The surface covered by this binder lies on the bacterial small ribosomal subunit protein uS3, where a stretch of β-sheet is bordered by helices and loops. The binder is a nanobody, and both chains are numbered sequentially, without an antibody numbering scheme.

Target sequence, possibly a single domain: MGQKVNPVAFRLGINKNWKSRWFSKSKYQEFLREDFIIREFLQNKLKKSGLGGIEIERSANSANVIVFSSRPGLIIGRGGSGIEDLRKELKSILIRKLKIDPKSEIKLSVEEIKSPESKASIVAQGIADQLERRMPFRRTIKQSVEKIMQSKDVQGAKVMVGGRLDGNEIARREWTAKGKIPLQTLRANIDYAQATAFTTYGTIGIKVWVYFRDIFEKEIKQQKRPSDN

Starting nanobody: QVQLQESGGGLVQAGGSLRLSCAASGTTISDYAMGWYRQAPGKERELVAGIKSDGRTYYADSVKSRFTISRDNAKNTVYLQMNSLKPEDTAVYYCAAHDPSGLDEDYWGQGTQVTVSS

Computed backbone of the complex, before any changes:
């Protein structure tokens, strides 16, 4: 019963390139500053472009920045000019603020999010935005779960908020869930994200779990092990 | 263990500017949401500006466009640039580091006084 539902939740934004990012050599602090500036710039620049996530892959003299968006065309622009302008502006900022090598390679690419309503990072940030606009938290999390469940690929969803809900003096945890919520995560196909909302009194933490159907597991098995027989 | 130290407060004339700094020790702040709060005499402490670990920012309506929050994770420091200051901005300003869950203990600085004279 111990360590259920933990392994992916904390590291969602870096899970595919997890080791290379965490084992950035002796320049760990410089990479943190670069990563933050990249994320800060893109988060603010792409606010209205359906941004659902940013992944940064690093090597010694290069950064590959991958933007996940529900509206990639708004970022790419006509003939690709939008994303190229964005890349140039980002590199200019990094050179100016951090004095990176002008010959360093900064790559910027966009990946489409086909089902943004069931992407945990988009949902979590959407809840944060609503709470910062002082929407009622119970209605917000209930409606968010119902919206996630409209996706055909989703078998279950859970949303949790923690903090001084409705401005109460005592912080508390409230959650809502629908559908099948696996008791163990050994074989669950989970998309998990966190977000934070600032309120007058402090912060509210938001956690979103999206549990996908066996169809994803079946497709992964068919692709991975043709020779396991 | 974890300590937050504000600096940069003081007396300034209306229309002037100040830059507050919040240096953290005992932990790295890269995973925390960082906030600047203020408390005027006889009033509740209120959030002025916040910056999340992913760089998203929040501003109270009363300070929007005049104040800018920023962070430097390599220096373990958060800043508040305050421009076009008004007498209504007079308060003790506090830096806070917020636990991502919203449930665990936050860390608070001792505060720095900002006084805006008319």

Every structure and every effect on binding described here comes from computation, not experiment. Each candidate is compared with the parent, the best design up to that point.

The G55→R variant shows poorer predicted binding. In CDR2, the glycine only grazes target F36, E40 and N44, whereas the arginine forms a salt bridge with E40. The pose shifts, however, and although binder A33 reaches target T196, binder R56, Y58 and R71 lose their packing on target Q43, E132 and F36, respectively. The new charge pair apparently does not repay the displacement.

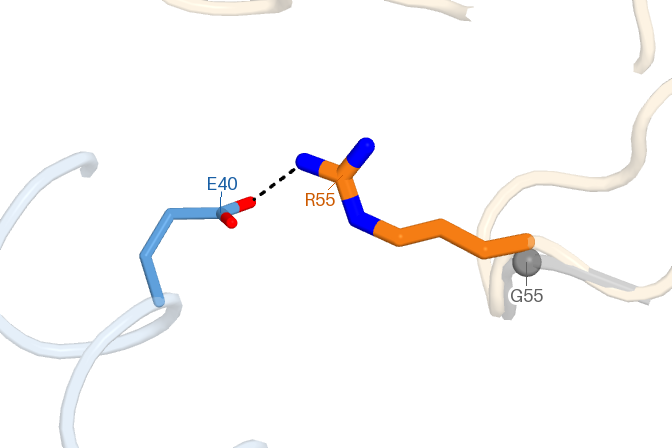
G55→R beside target E40, with the old side chain gray, the new one orange, the target blue and the old binder laid onto the new pose. The close-ups each come from a single predicted structure, whose polar contacts are dashed; the text goes by what most predictions agree on, which may be fewer bonds.

With E105→Y and D106→L in place, the binder is predicted to outbind the parent. Both sit in CDR3, where neither acidic residue holds a steady contact. Y105 makes none either, but L106 packs on target T203, whose methyl group suits a nonpolar neighbor. The pose shifts: binder E44 forms a salt bridge with target R164, binder A33 and L47 gain packing on target T196 and G202, and binder Y58 leaves target E132. Neither mutation can be credited alone, and both pass into the new parent.

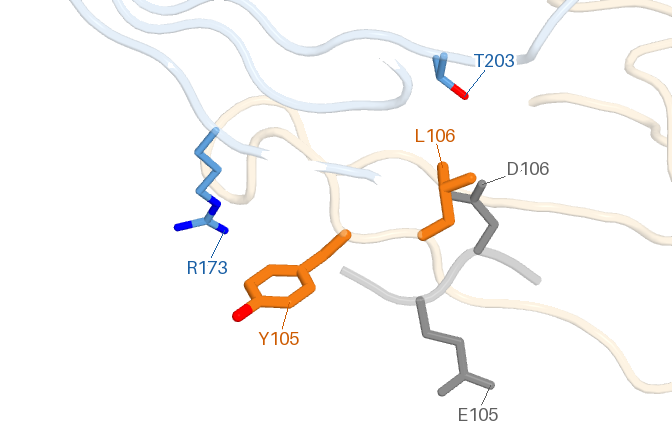
E105→Y and D106→L, shown with target R173 and T203.

Swap in L103→V and the binder ends up much weaker in the model. This CDR3 leucine lies across target M160, V161, G162, R173, G205, I206 and K207, and shares a backbone hydrogen bond with G205. Valine retains all of this except the contact with I206, while binder H98 stops packing on target T196. The shorter side chain probably fills the site less completely.

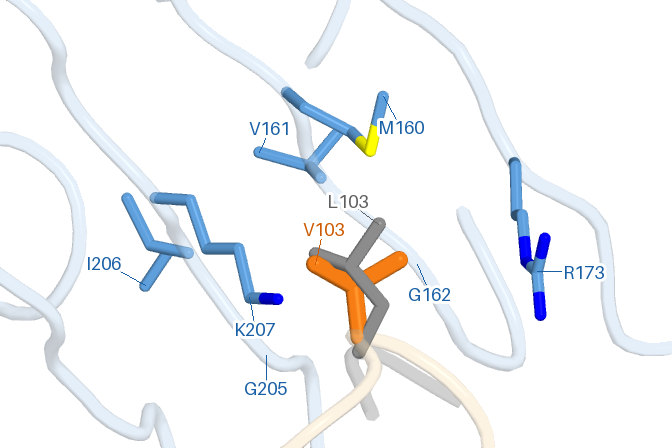
L103→V among target M160, V161, G162, R173, G205, I206 and K207.

The candidate carrying P100→V and L103→P shows far poorer predicted binding. CDR3 residue P100 packs on target Q194, but valine merely brushes Q194 and T196. Proline at 103 holds no steady contact, and neighboring binder D104 loses its packing on target G162. Proline lacks both leucine's reach and a backbone NH, which may explain the lost packing and hydrogen bond, though the valine could share the cost.

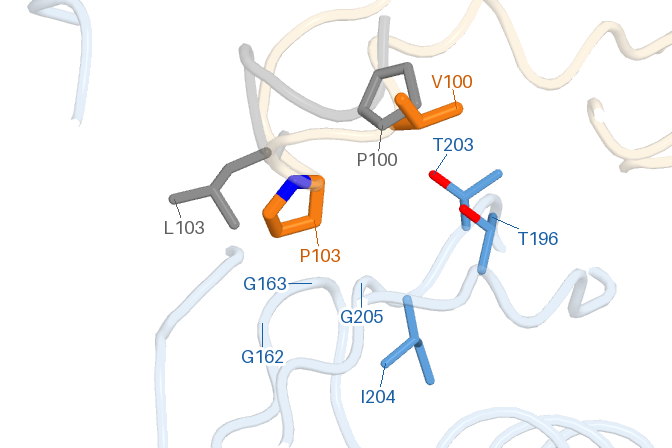
P100→V and L103→P near target G162, T196, T203 and G205, with the old binder laid onto the new pose.

With G26→P, the binder appears in the model to outperform the parent, and the mutation is carried forward. Neither residue at this CDR1 position contacts the target steadily, so the contacts offer no explanation. Proline may restrict a flexible backbone to a useful shape.

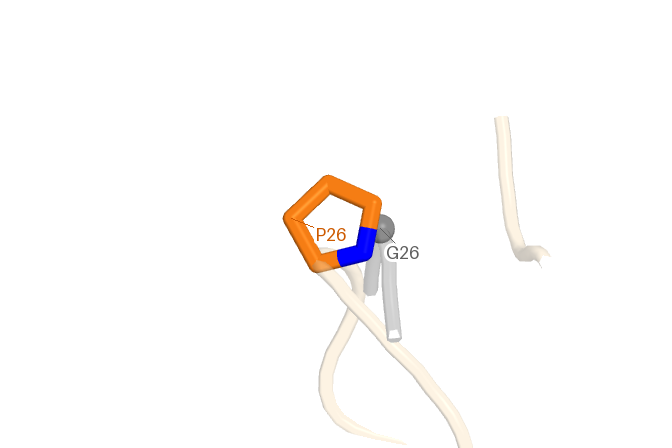
G26→P, with no target residue close enough to be drawn.

Introduce H98→R with L103→P and the expected binding becomes much weaker. In the parent, CDR3 residue H98 hydrogen-bonds to target T196 and packs on T196 and T203, while L103 grips the sheet. The candidate has no reliable pose, so its contacts cannot be read, nor the loss divided between the mutations.

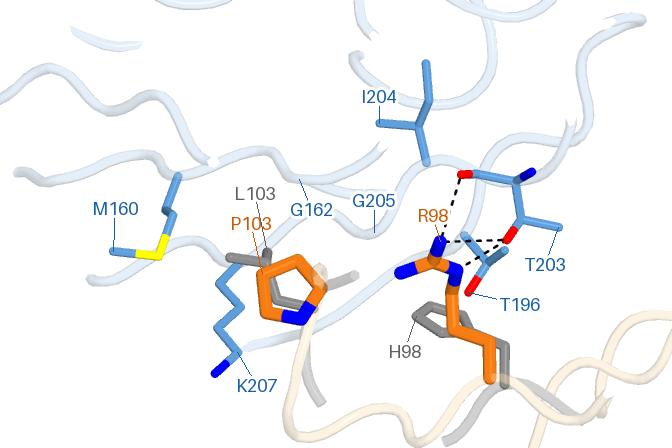
H98→R and L103→P, shown with target M160, G162, T196, T203, G205 and K207.

The variant with H98→Y and G102→R shows reduced computed binding. Tyrosine still packs on target T196 and T203 and reaches G205, trading the hydrogen bond to T196 for one to the G205 backbone. G102 only skims target R173, and its replacement finds no steady partner. Binder L103 loses its own bond to G205, while binder Y37 loses its bond to the target T203 backbone and binder L106 its packing on T203. The larger ring may crowd this strand, but the arginine's effect is not separable.

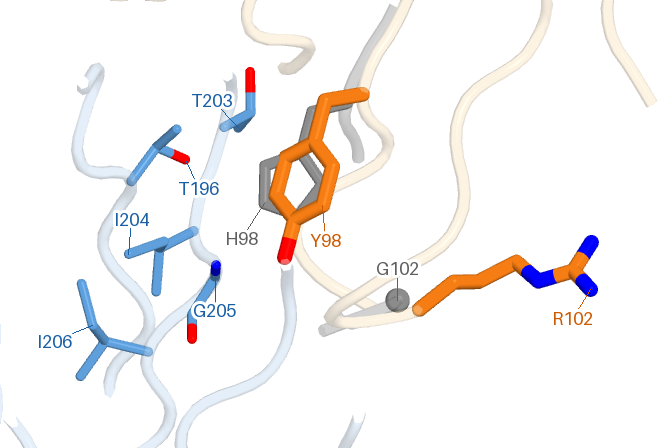
H98→Y and G102→R beside target T196, T203, I204, G205 and I206.

With L106→F in place, the binder is predicted to fall far short of the parent. Both side chains pack on target T203, so the contacts leave the drop unexplained. A broad, rigid ring may fit here less comfortably than leucine.

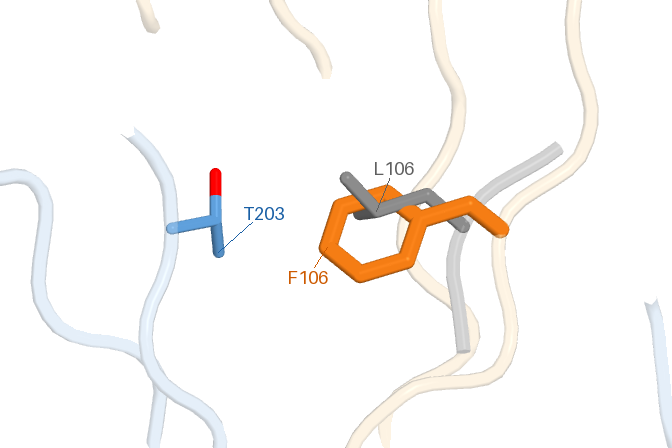
L106→F beside target T203.

Swap in M34→L and P100→Y and the modelled binder ends up far weaker. In the parent, M34 of CDR1 lies just within reach of target F198, and P100 rests on target Q194. The candidate cannot be placed with confidence, leaving open whether the CDR1 change, the loss of proline's constraint or the bulk of tyrosine is responsible.

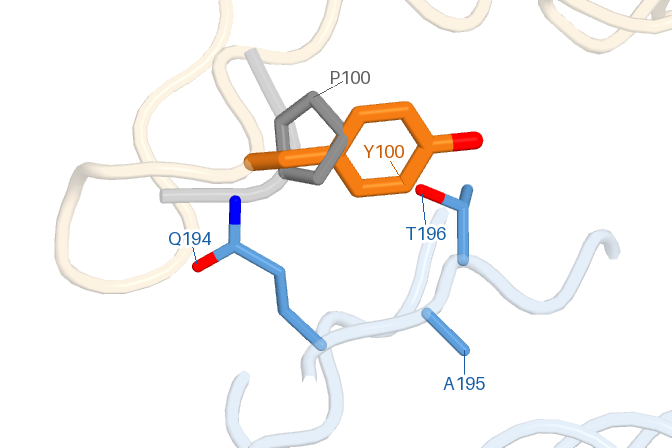
P100→Y near target Q194, A195 and T196, with the variant laid onto the parent's pose.

The candidate combining H98→L and L103→P shows much poorer predicted binding. Leucine at 98 packs on target T203, but its side chain cannot hydrogen-bond and it loses T196. Proline at 103 retains only target R173. The pose shifts and binder S101 gives up its backbone hydrogen bond to target K207, suggesting a broadly loosened CDR3.

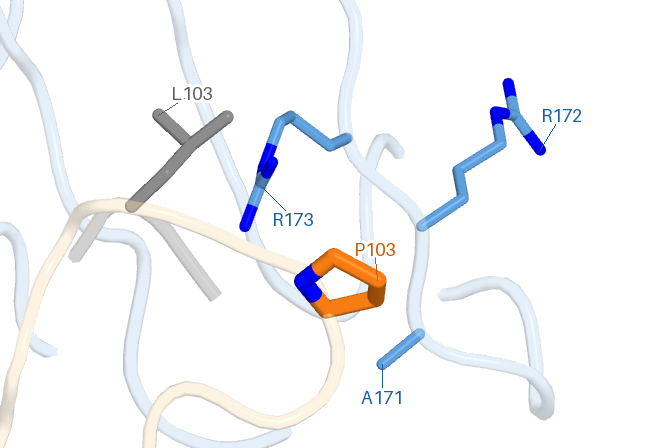
L103→P near target A171, R172 and R173, with the old binder laid onto the new pose.

With S101→R, the binder is expected to underperform the parent. The CDR3 serine's backbone hydrogen bond to target K207 gives way to glancing contact with Q194 and K207. Framework residue Y37 also loses its hydrogen bonds to target T203, and binder Y58 its packing on target T199. A long, positive side chain may sit poorly so near a lysine.

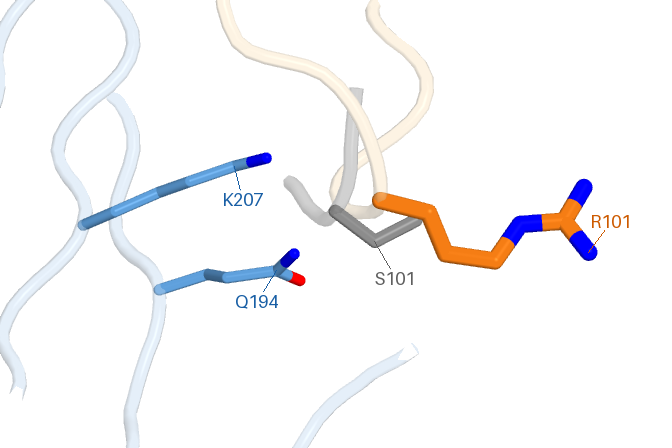
S101→R beside target Q194 and K207.

Substitute P100→T and L103→P and predicted binding ends up much weaker. Threonine keeps the packing on target Q194, adds a hydrogen bond to it and makes a backbone hydrogen bond to target K207. Proline at 103, however, touches only target R172 and R173. Binder A33 leaves target F198, and binder Y37 loses its packing on target G202 and its bond to the T203 backbone. The new polar contacts seem unable to replace the leucine's hold, although L103→P is never tested alone.

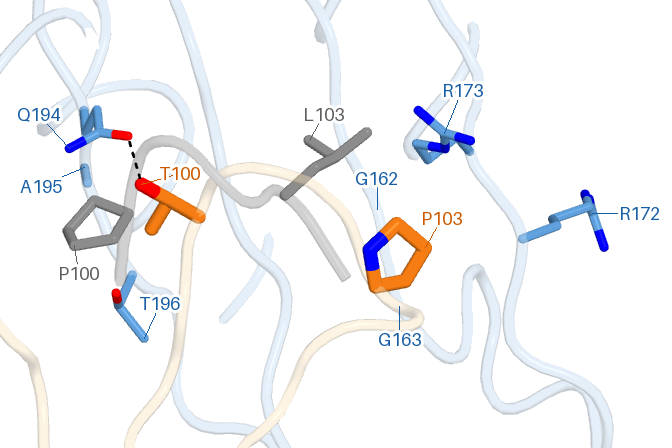
P100→T and L103→P near target G162, R172, R173, Q194 and T196, with the old binder laid onto the new pose.

The D104→Y variant shows far poorer computed binding. The CDR3 aspartate packs on target G162 and R173 and forms a salt bridge with the latter. Tyrosine instead lies against G162, G163 and A171. Binder S101 gains a backbone hydrogen bond to target Q194, but binder Y37 loses its bond to the target T203 backbone and binder L106 its packing on T203. Aromatic packing appears a poor exchange for charge complementarity here.

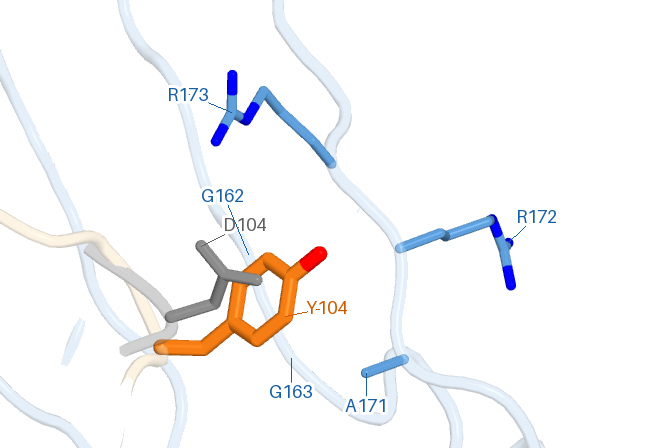
D104→Y, shown with target G162, G163, A171, R172 and R173.

With K52→P in place, the binder is predicted to trail the parent by a wide margin. This CDR2 lysine forms a salt bridge with target E132, hydrogen-bonds to the backbone of target T196 and packs on target F198. Proline offers neither the charge nor the length and may distort the loop, and no dependable pose emerges.

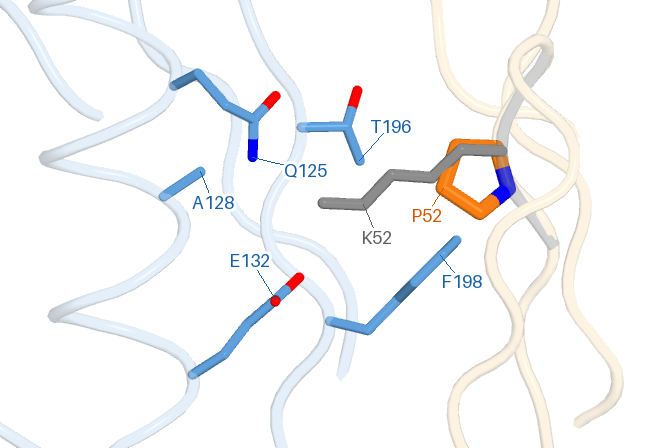
K52→P near target Q125, A128, E132, T196 and F198, with the variant laid onto the parent's pose.

The best design overall carries G26→P, E105→Y and D106→L. It has a confidently modelled interface and is predicted to bind far better than the starting nanobody.

Final sequence: QVQLQESGGGLVQAGGSLRLSCAASPTTISDYAMGWYRQAPGKERELVAGIKSDGRTYYADSVKSRFTISRDNAKNTVYLQMNSLKPEDTAVYYCAAHDPSGLDYLYWGQGTQVTVSS

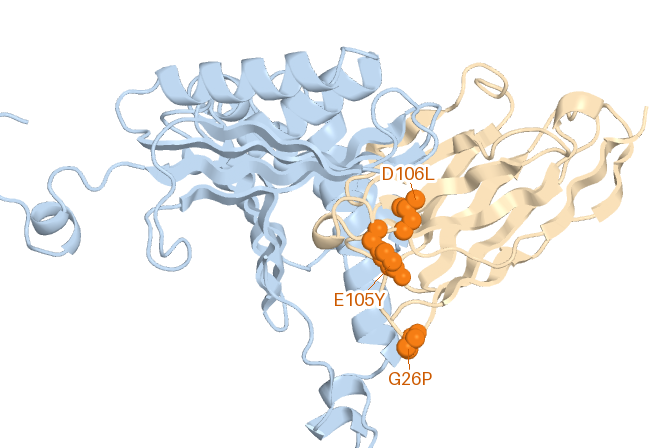
The final complex, with the target pale blue, the binder pale orange and the side chains that differ from the start as orange spheres.

Against this target, the predictions favor a CDR3 fitted closely to the sheet. They prefer leucine at binder position 103, backbone-bonded to target G205, aspartate at 104 facing target R173, and a small serine at 101 near target K207. Leucine at 106, introduced alongside Y105, suits target T203 better than phenylalanine does. H98 and P100 are worth retaining, though they are only ever changed in combination, and proline is favored at 26, away from the interface.

Outside CDR3, the models favor lysine at 52, spanning target E132, T196 and F198, and glycine over arginine at 55. Binder Y37, L47 and Y58 support the target stretch from F198 to T203, while binder E44 and D72 pair with target R164 and R33, though none of these is tested by mutation. The predictions argue against shortening the side chain at 103, placing proline at 52 or 103, removing the charge at 104, and adding bulk whose new contacts displace established ones.